# Designing a nanobody against an Asgard Longin domain protein

The target is a FUZ/MON1/HPS1 first Longin domain-containing protein from the Asgard group, possibly a single domain of it.

Target sequence: MTAEQPSGVSNAILDSTVLVLDSGELLWSPNRGTQEKWEEDVLFAGLMVALNQLFSSLYNENIYTIQSKDQRSIIVMYSKPENNWYLIARSRYTEKSVIYDLMEELGDTLSIGLGPTLSHDSANLDMIDYVIDNVISSFSG

Starting nanobody: QVQLQESGGGLVQPGGSLRLSCAASGSTVSRYVMGWYRQPPGKQREWVATIGINGFTLYADSVKGRFAISRDNAKNTVYLQMNDLKPEDTAVYYCNAMRRGVESWGQGTQVTVSS

The predicted pose of the binder on its target:
Amino acid sequence: MTAEQPSGVSNAILDSTVLVLDSGELLWSPNRGTQEKWEEDVLFAGLMVALNQLFSSLYNENIYTIQSKDQRSIIVMYSKPENNWYLIARSRYTEKSVIYDLMEELGDTLSIGLGPTLSHDSANLDMIDYVIDNVISSFSG
Amino acid sequence: QVQLQESGGGLVQPGGSLRLSCAASGSTVSRYVMGWYRQPPGKQREWVATIGINGFTLYADSVKGRFAISRDNAKNTVYLQMNDLKPEDTAVYYCNAMRRGVESWGQGTQVTVSS
């Protein structure tokens, strides 16, 4: 067990966070240095993109949120029509409005800073780290 | 629906400074992620700087250390302080606001850096 007791920020609000291309290719997660956790994020990202693409194909709509039966867990997807990417997160945080507000601010900030079209070669991973850390910190106070 | 109006552009010598303003109406800037973009002559619009709701800032590599974005909530205005200007900074500069994935854009202000 590493001494990775994070600040209260990452433990308090988001369990998993991924930035993924509409191809299903995982572009970023906080676990990109830990092979096991990265591989879990790859599966999560691919599943969510595939599910959203099926939903979009059938209904011409995009998934915003998925909740577990007991509402203990929620997945939120940030998307914009112009973007070729999604920001997707899972959370077990009790205040759902905080999760929604956080995801909107993260997505909006990344949309302005990164723009609508990303590729593996064009993504600025350090900028993504910086944005994620700063926005999450602002929600913890 | 927020409306944005840029001002402060003009002609300046290389090495000079300008401050651009982006006045907002219809809503408060404090609720938005705000940014500046620029479109150089004959090129596509490119991102310059962003200020987040909590005040953190981001800059494109080409302007880092020379430009500073700021927000004045009392005046409902976002600024771009541009120092050590270079001919390649010549562009139309646009202010942008985003909330819930919806963008609002200003009309742009021309900055020309030339001797």

All structures and outcomes here come from a structural model, so they are plausible predictions that no experiment has checked. Residues are numbered sequentially along each chain, not by an antibody scheme.

The starting nanobody sits against a mostly helical surface. Its V33, Y37, W47, T50 and M98 gather around target I112. In CDR2, F56 and L58 cover the area around target V131, while I53 rests on target E105. In CDR3, R100 and E103 form salt bridges with target E104 and K80, respectively. Each design modifies the best one so far, the incumbent, and its substitutions carry forward only if it replaces that incumbent.

1. G35S/R99G/E103I changes two residues that graze the target, G35 at I112 and R99 at D108, along with the salt bridge partner of target K80. The design comes out far behind in the prediction, with no reliable pose. Losing the charge pair may contribute, but the three effects cannot be separated.

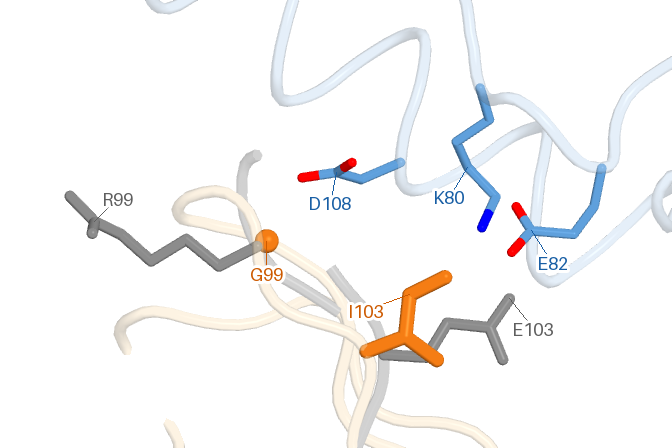
E103I and R99G are overlaid on the incumbent's pose near target K80, E82 and D108, with old side chains gray, new ones orange and target residues blue. The close-ups each come from a single predicted structure, whose polar contacts are dashed; the text goes by what most predictions agree on, which may be fewer bonds.

2. F56I/R100L/E103A replaces a ring lying against target T109, V131, N134 and V135, plus the residues bridging to target E104 and K80. Predicted affinity falls sharply, and the model cannot place the binder with confidence. Removing both salt bridges is one possible cause.

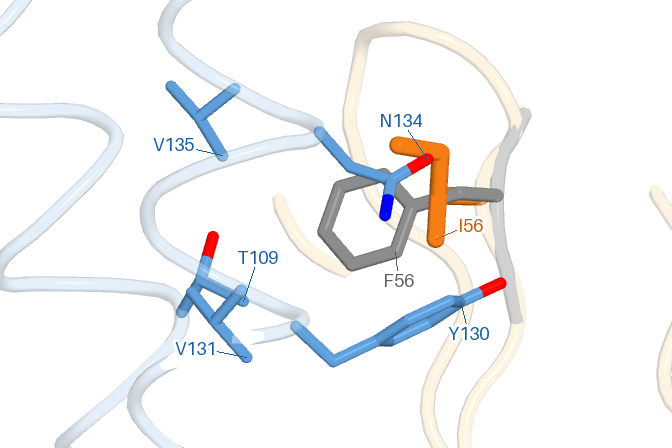
F56I is overlaid on the incumbent's pose near target T109, V131, N134 and V135.

3. M98V alters the CDR3 methionine that contacts target K80, D108, S111 and I112. This is expected to hurt badly. No dependable pose emerges, perhaps because short, branched valine cannot span that surface.

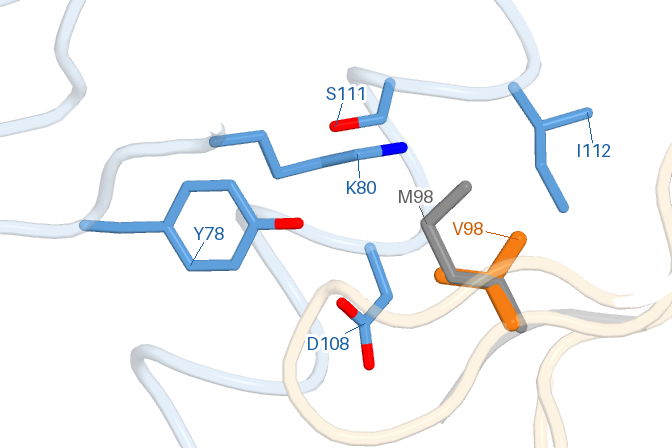
M98V is shown with target K80, D108, S111 and I112.

4. M98Y puts an aromatic ring where methionine reaches from target K80 to I112. The design is far inferior by the score, and its placement is uncertain. Tyrosine has reach, but may be too wide and rigid.

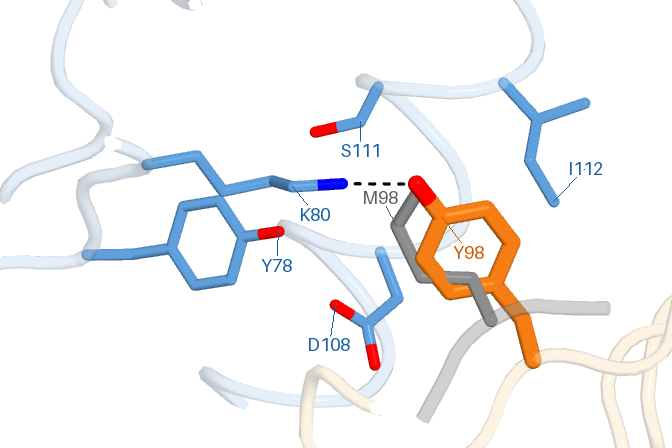
M98Y appears beside target Y78, K80 and I112.

5. M98N offers a polar amide in place of the methionine beside target D108 and S111. Predicted affinity drops steeply, with no convincing complex. Asparagine probably lacks the length and nonpolar surface this spot suits.

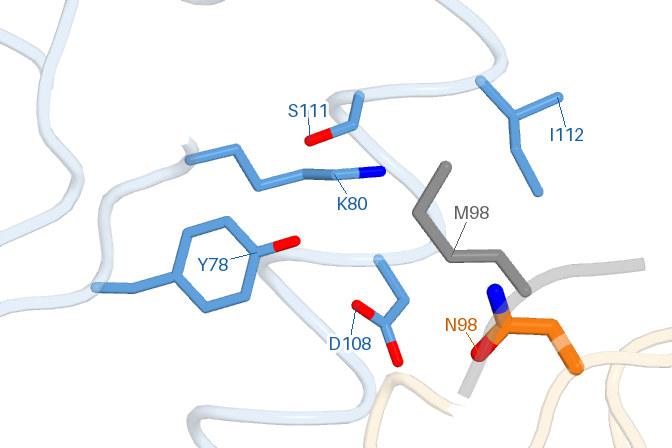
M98N is drawn with target D108, S111 and I112.

6. G101I adds a side chain to a CDR3 glycine that makes backbone hydrogen bonds with target K80 and D108. It comes out behind in the prediction. Isoleucine touches target Y78 and K80 and keeps the D108 bond, but loses the one to K80. The loop may depend on glycine's backbone freedom.

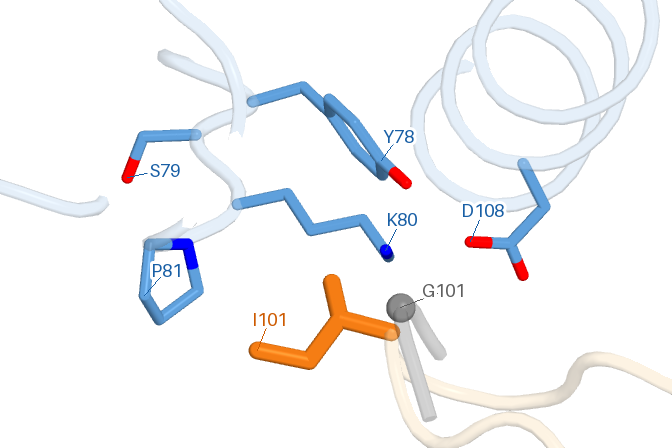
G101I is shown near target Y78, K80 and D108.

7. F56L trades the CDR2 ring on target T109, V131, N134 and V135 for a smaller hydrophobic group. Predicted affinity rises, and this becomes the incumbent. Leucine lies against target Y130, V131 and N134, and may fit the helix surface more comfortably. Isoleucine in design 2 came with other substitutions, so the two cannot be compared directly.

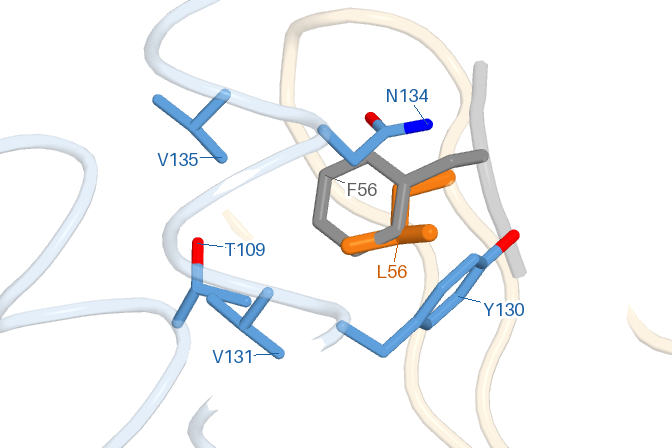
F56L appears with target T109, Y130, V131, N134 and V135.

8. M98T places a small hydroxyl-bearing residue where methionine meets target K80, D108, S111 and I112. By the score it is greatly inferior, and no pose is trustworthy. Threonine shares valine's shape and probably its limited reach.

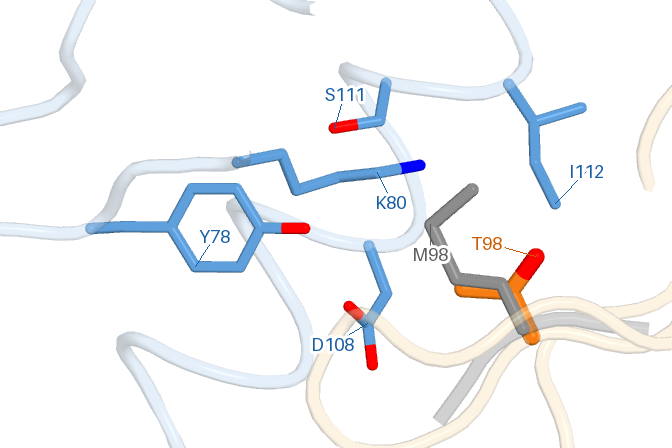
M98T is drawn beside target K80, S111 and I112.

9. G35W introduces the largest side chain at a framework glycine that only brushes target I112. The substitution is expected to hurt severely. The model settles on no clear pose, plausibly because tryptophan crowds the binder residues around target I112.

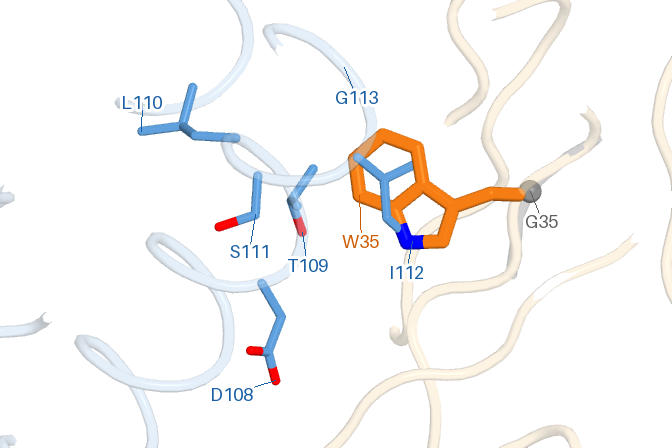
G35W is overlaid on the incumbent's pose near target T109, I112 and G113.

10. R100K keeps the positive charge of a residue with a salt bridge to target E104 and a backbone hydrogen bond to D108. Predicted affinity is about level, so the incumbent stays. Lysine lacks the bridge, but still touches target E104 and has backbone hydrogen bonds with both residues, which may compensate.

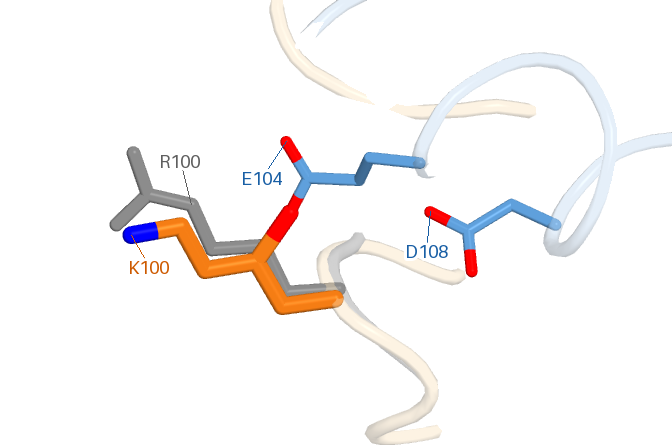
R100K is shown with target E104 and D108.

11. V33A/I53R/L58V changes three hydrophobic residues. V33 contacts target D108, T109 and I112, I53 meets target E105, and L58 covers target M127, Y130 and V131. The design comes out ahead in the prediction, and all three carry forward. A33 retains target D108, and V58 retains target M127 and Y130. R53 forms salt bridges with target E104 and E105 and hydrogen bonds to the backbone of target D101. A positive charge seems suited to this acidic patch, but the smaller side chains could also explain the gain.

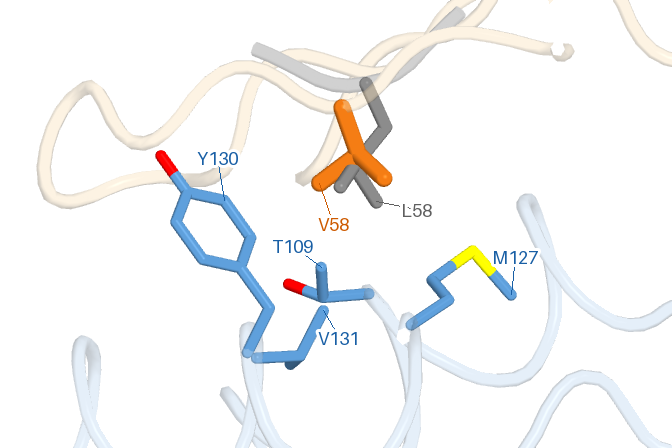
L58V appears near target M127, Y130 and V131.

12. M98P swaps the methionine spanning target K80 to I112 for proline. Predicted affinity falls a long way, leaving no credible pose. Proline probably gives up those contacts and may also distort the base of CDR3.

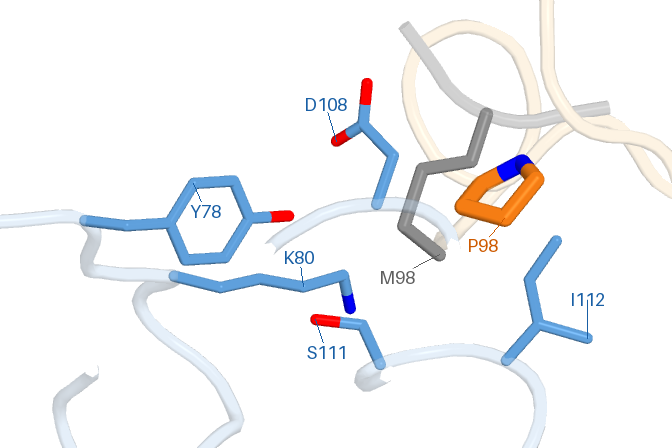
M98P is overlaid on the incumbent's pose near target K80, D108 and I112.

13. R53A removes the side chain engaging target D101, E104 and E105. The two designs roughly tie by the score, and R53 stays. Alanine only skims target E105, while binder N54 gains a hydrogen bond to target N134. That bond may offset the loss, or the salt bridges may be worth little, as is common on exposed surfaces.

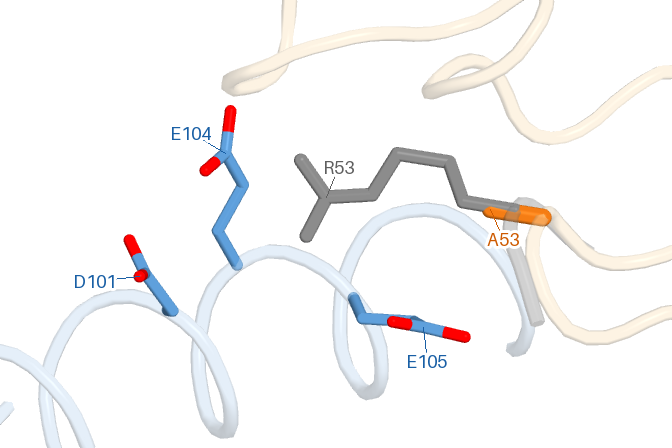
R53A is drawn with target D101, E104 and E105.

14. N54Y enlarges a CDR2 residue that hydrogen bonds to target S138 and has a backbone hydrogen bond with E105. The design is superior by the score and becomes the incumbent. Tyrosine hydrogen bonds to target D101 and lies against D101, E105 and F139, while binder R53 shifts a salt bridge from target E104 to D101. The likely benefit is a ring that covers more surface while its hydroxyl reaches a polar partner.

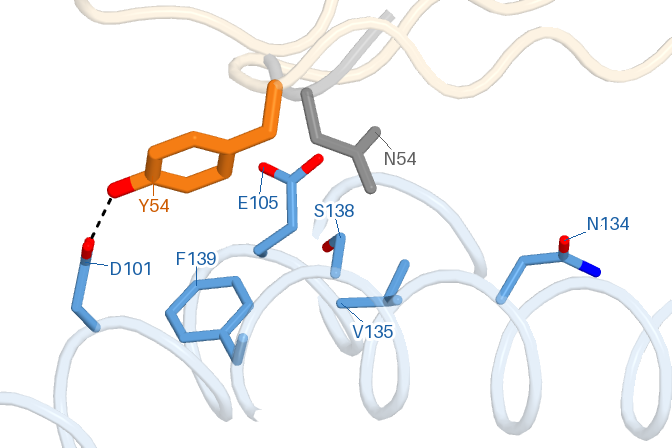
N54Y is shown among target D101, E105, S138 and F139.

15. G35S/R53S/R99Y alters the arginine paired with target D101 and E105, plus two light contacts: G35 with target I112, and R99 with target E104 and D108. It lands far behind in the prediction, without a reliable pose. Since R53A is tolerated, suspicion falls on the other two substitutions. G35S also appears in design 1, but likewise alongside a change at R99.

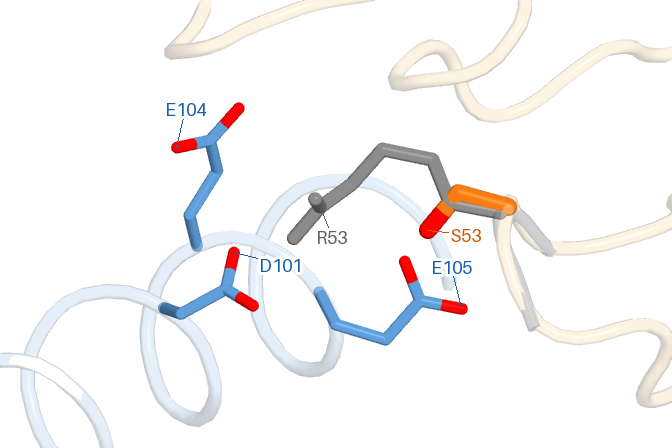
R53S is overlaid on the incumbent's pose near target D101, E104 and E105.

16. A33T/G52A/R53K changes the alanine on target D108, a glycine grazing target E105 and T109, and the arginine bridging to target D101 and E105. The combination is expected to hurt greatly. T33 reaches target D108, T109 and I112, and A52 still makes little contact. K53 keeps only a backbone hydrogen bond with target E105. Binder Y54 trades its bond to target D101 for a backbone one to E105, and binder T50 leaves target T109. Added bulk at 33 or 52 may displace CDR2, though no substitution is isolated.

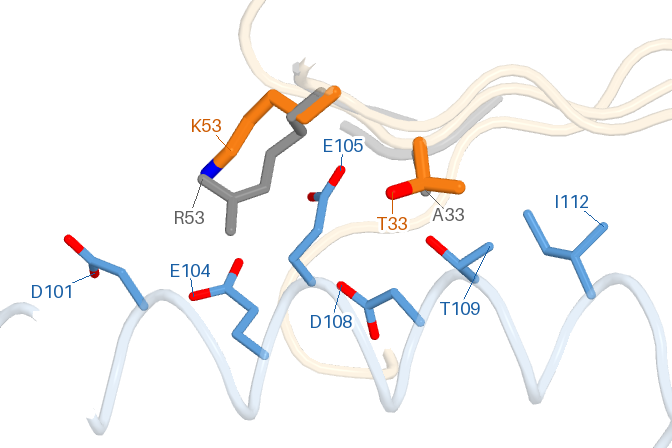
R53K and A33T appear with target D101, E105, D108 and I112.

17. G52Y/R99N/R100K replaces the glycine near target E105 and T109, an arginine brushing target E104 and D108, and the arginine paired with target E104. Predicted affinity falls heavily, and the pose is unresolved. R100K alone is neutral, so crowding by Y52 or the loss of R99 is the likelier cause.

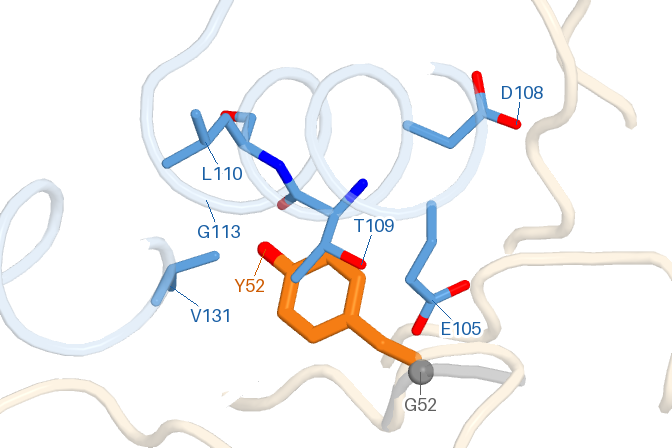
G52Y is overlaid on the incumbent's pose near target E105, T109 and V131.

The best overall is design 14, which carries V33A/I53R/N54Y/F56L/L58V. It is far superior to the start by the score, with a confidently modelled interface.

Its sequence: QVQLQESGGGLVQPGGSLRLSCAASGSTVSRYAMGWYRQPPGKQREWVATIGRYGLTVYADSVKGRFAISRDNAKNTVYLQMNDLKPEDTAVYYCNAMRRGVESWGQGTQVTVSS

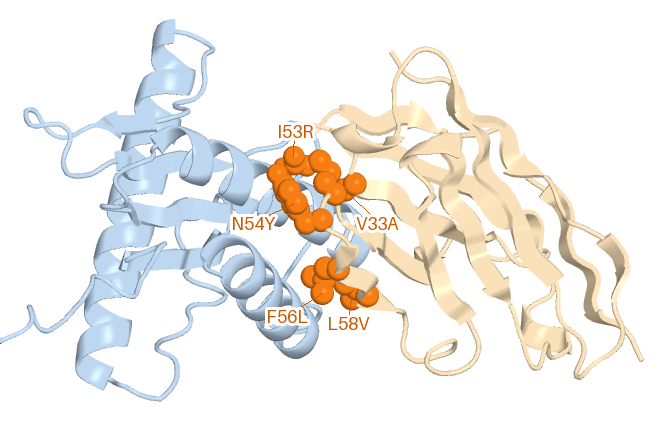
The whole complex shows the target in pale blue and the binder in pale orange, with side chains that differ from the start as orange spheres.

The predictions favor a binder that surrounds target I112 with Y37, W47, T50 and M98. Position 98 appears to need methionine's long, flexible, nonpolar chain, since valine, threonine, asparagine, tyrosine and proline all fare far worse. Elsewhere in CDR3, they favor glycine at 101 and accept arginine or lysine at 100. Keeping E103 opposite target K80 looks prudent, though it is never changed alone.

In CDR2, the predictions favor leucine at 56 against target Y130 and V131, and tyrosine at 54 between target D101 and F139. Arginine at 53 complements the acidic helix, although alanine does about as well alongside N54. Small residues at 33 and 58 are supported only as part of a combination. The changes to avoid are replacing M98 and adding bulk at G35 or G101. Substitutions at G52 and R99 also look risky, but that evidence comes only from designs with several changes.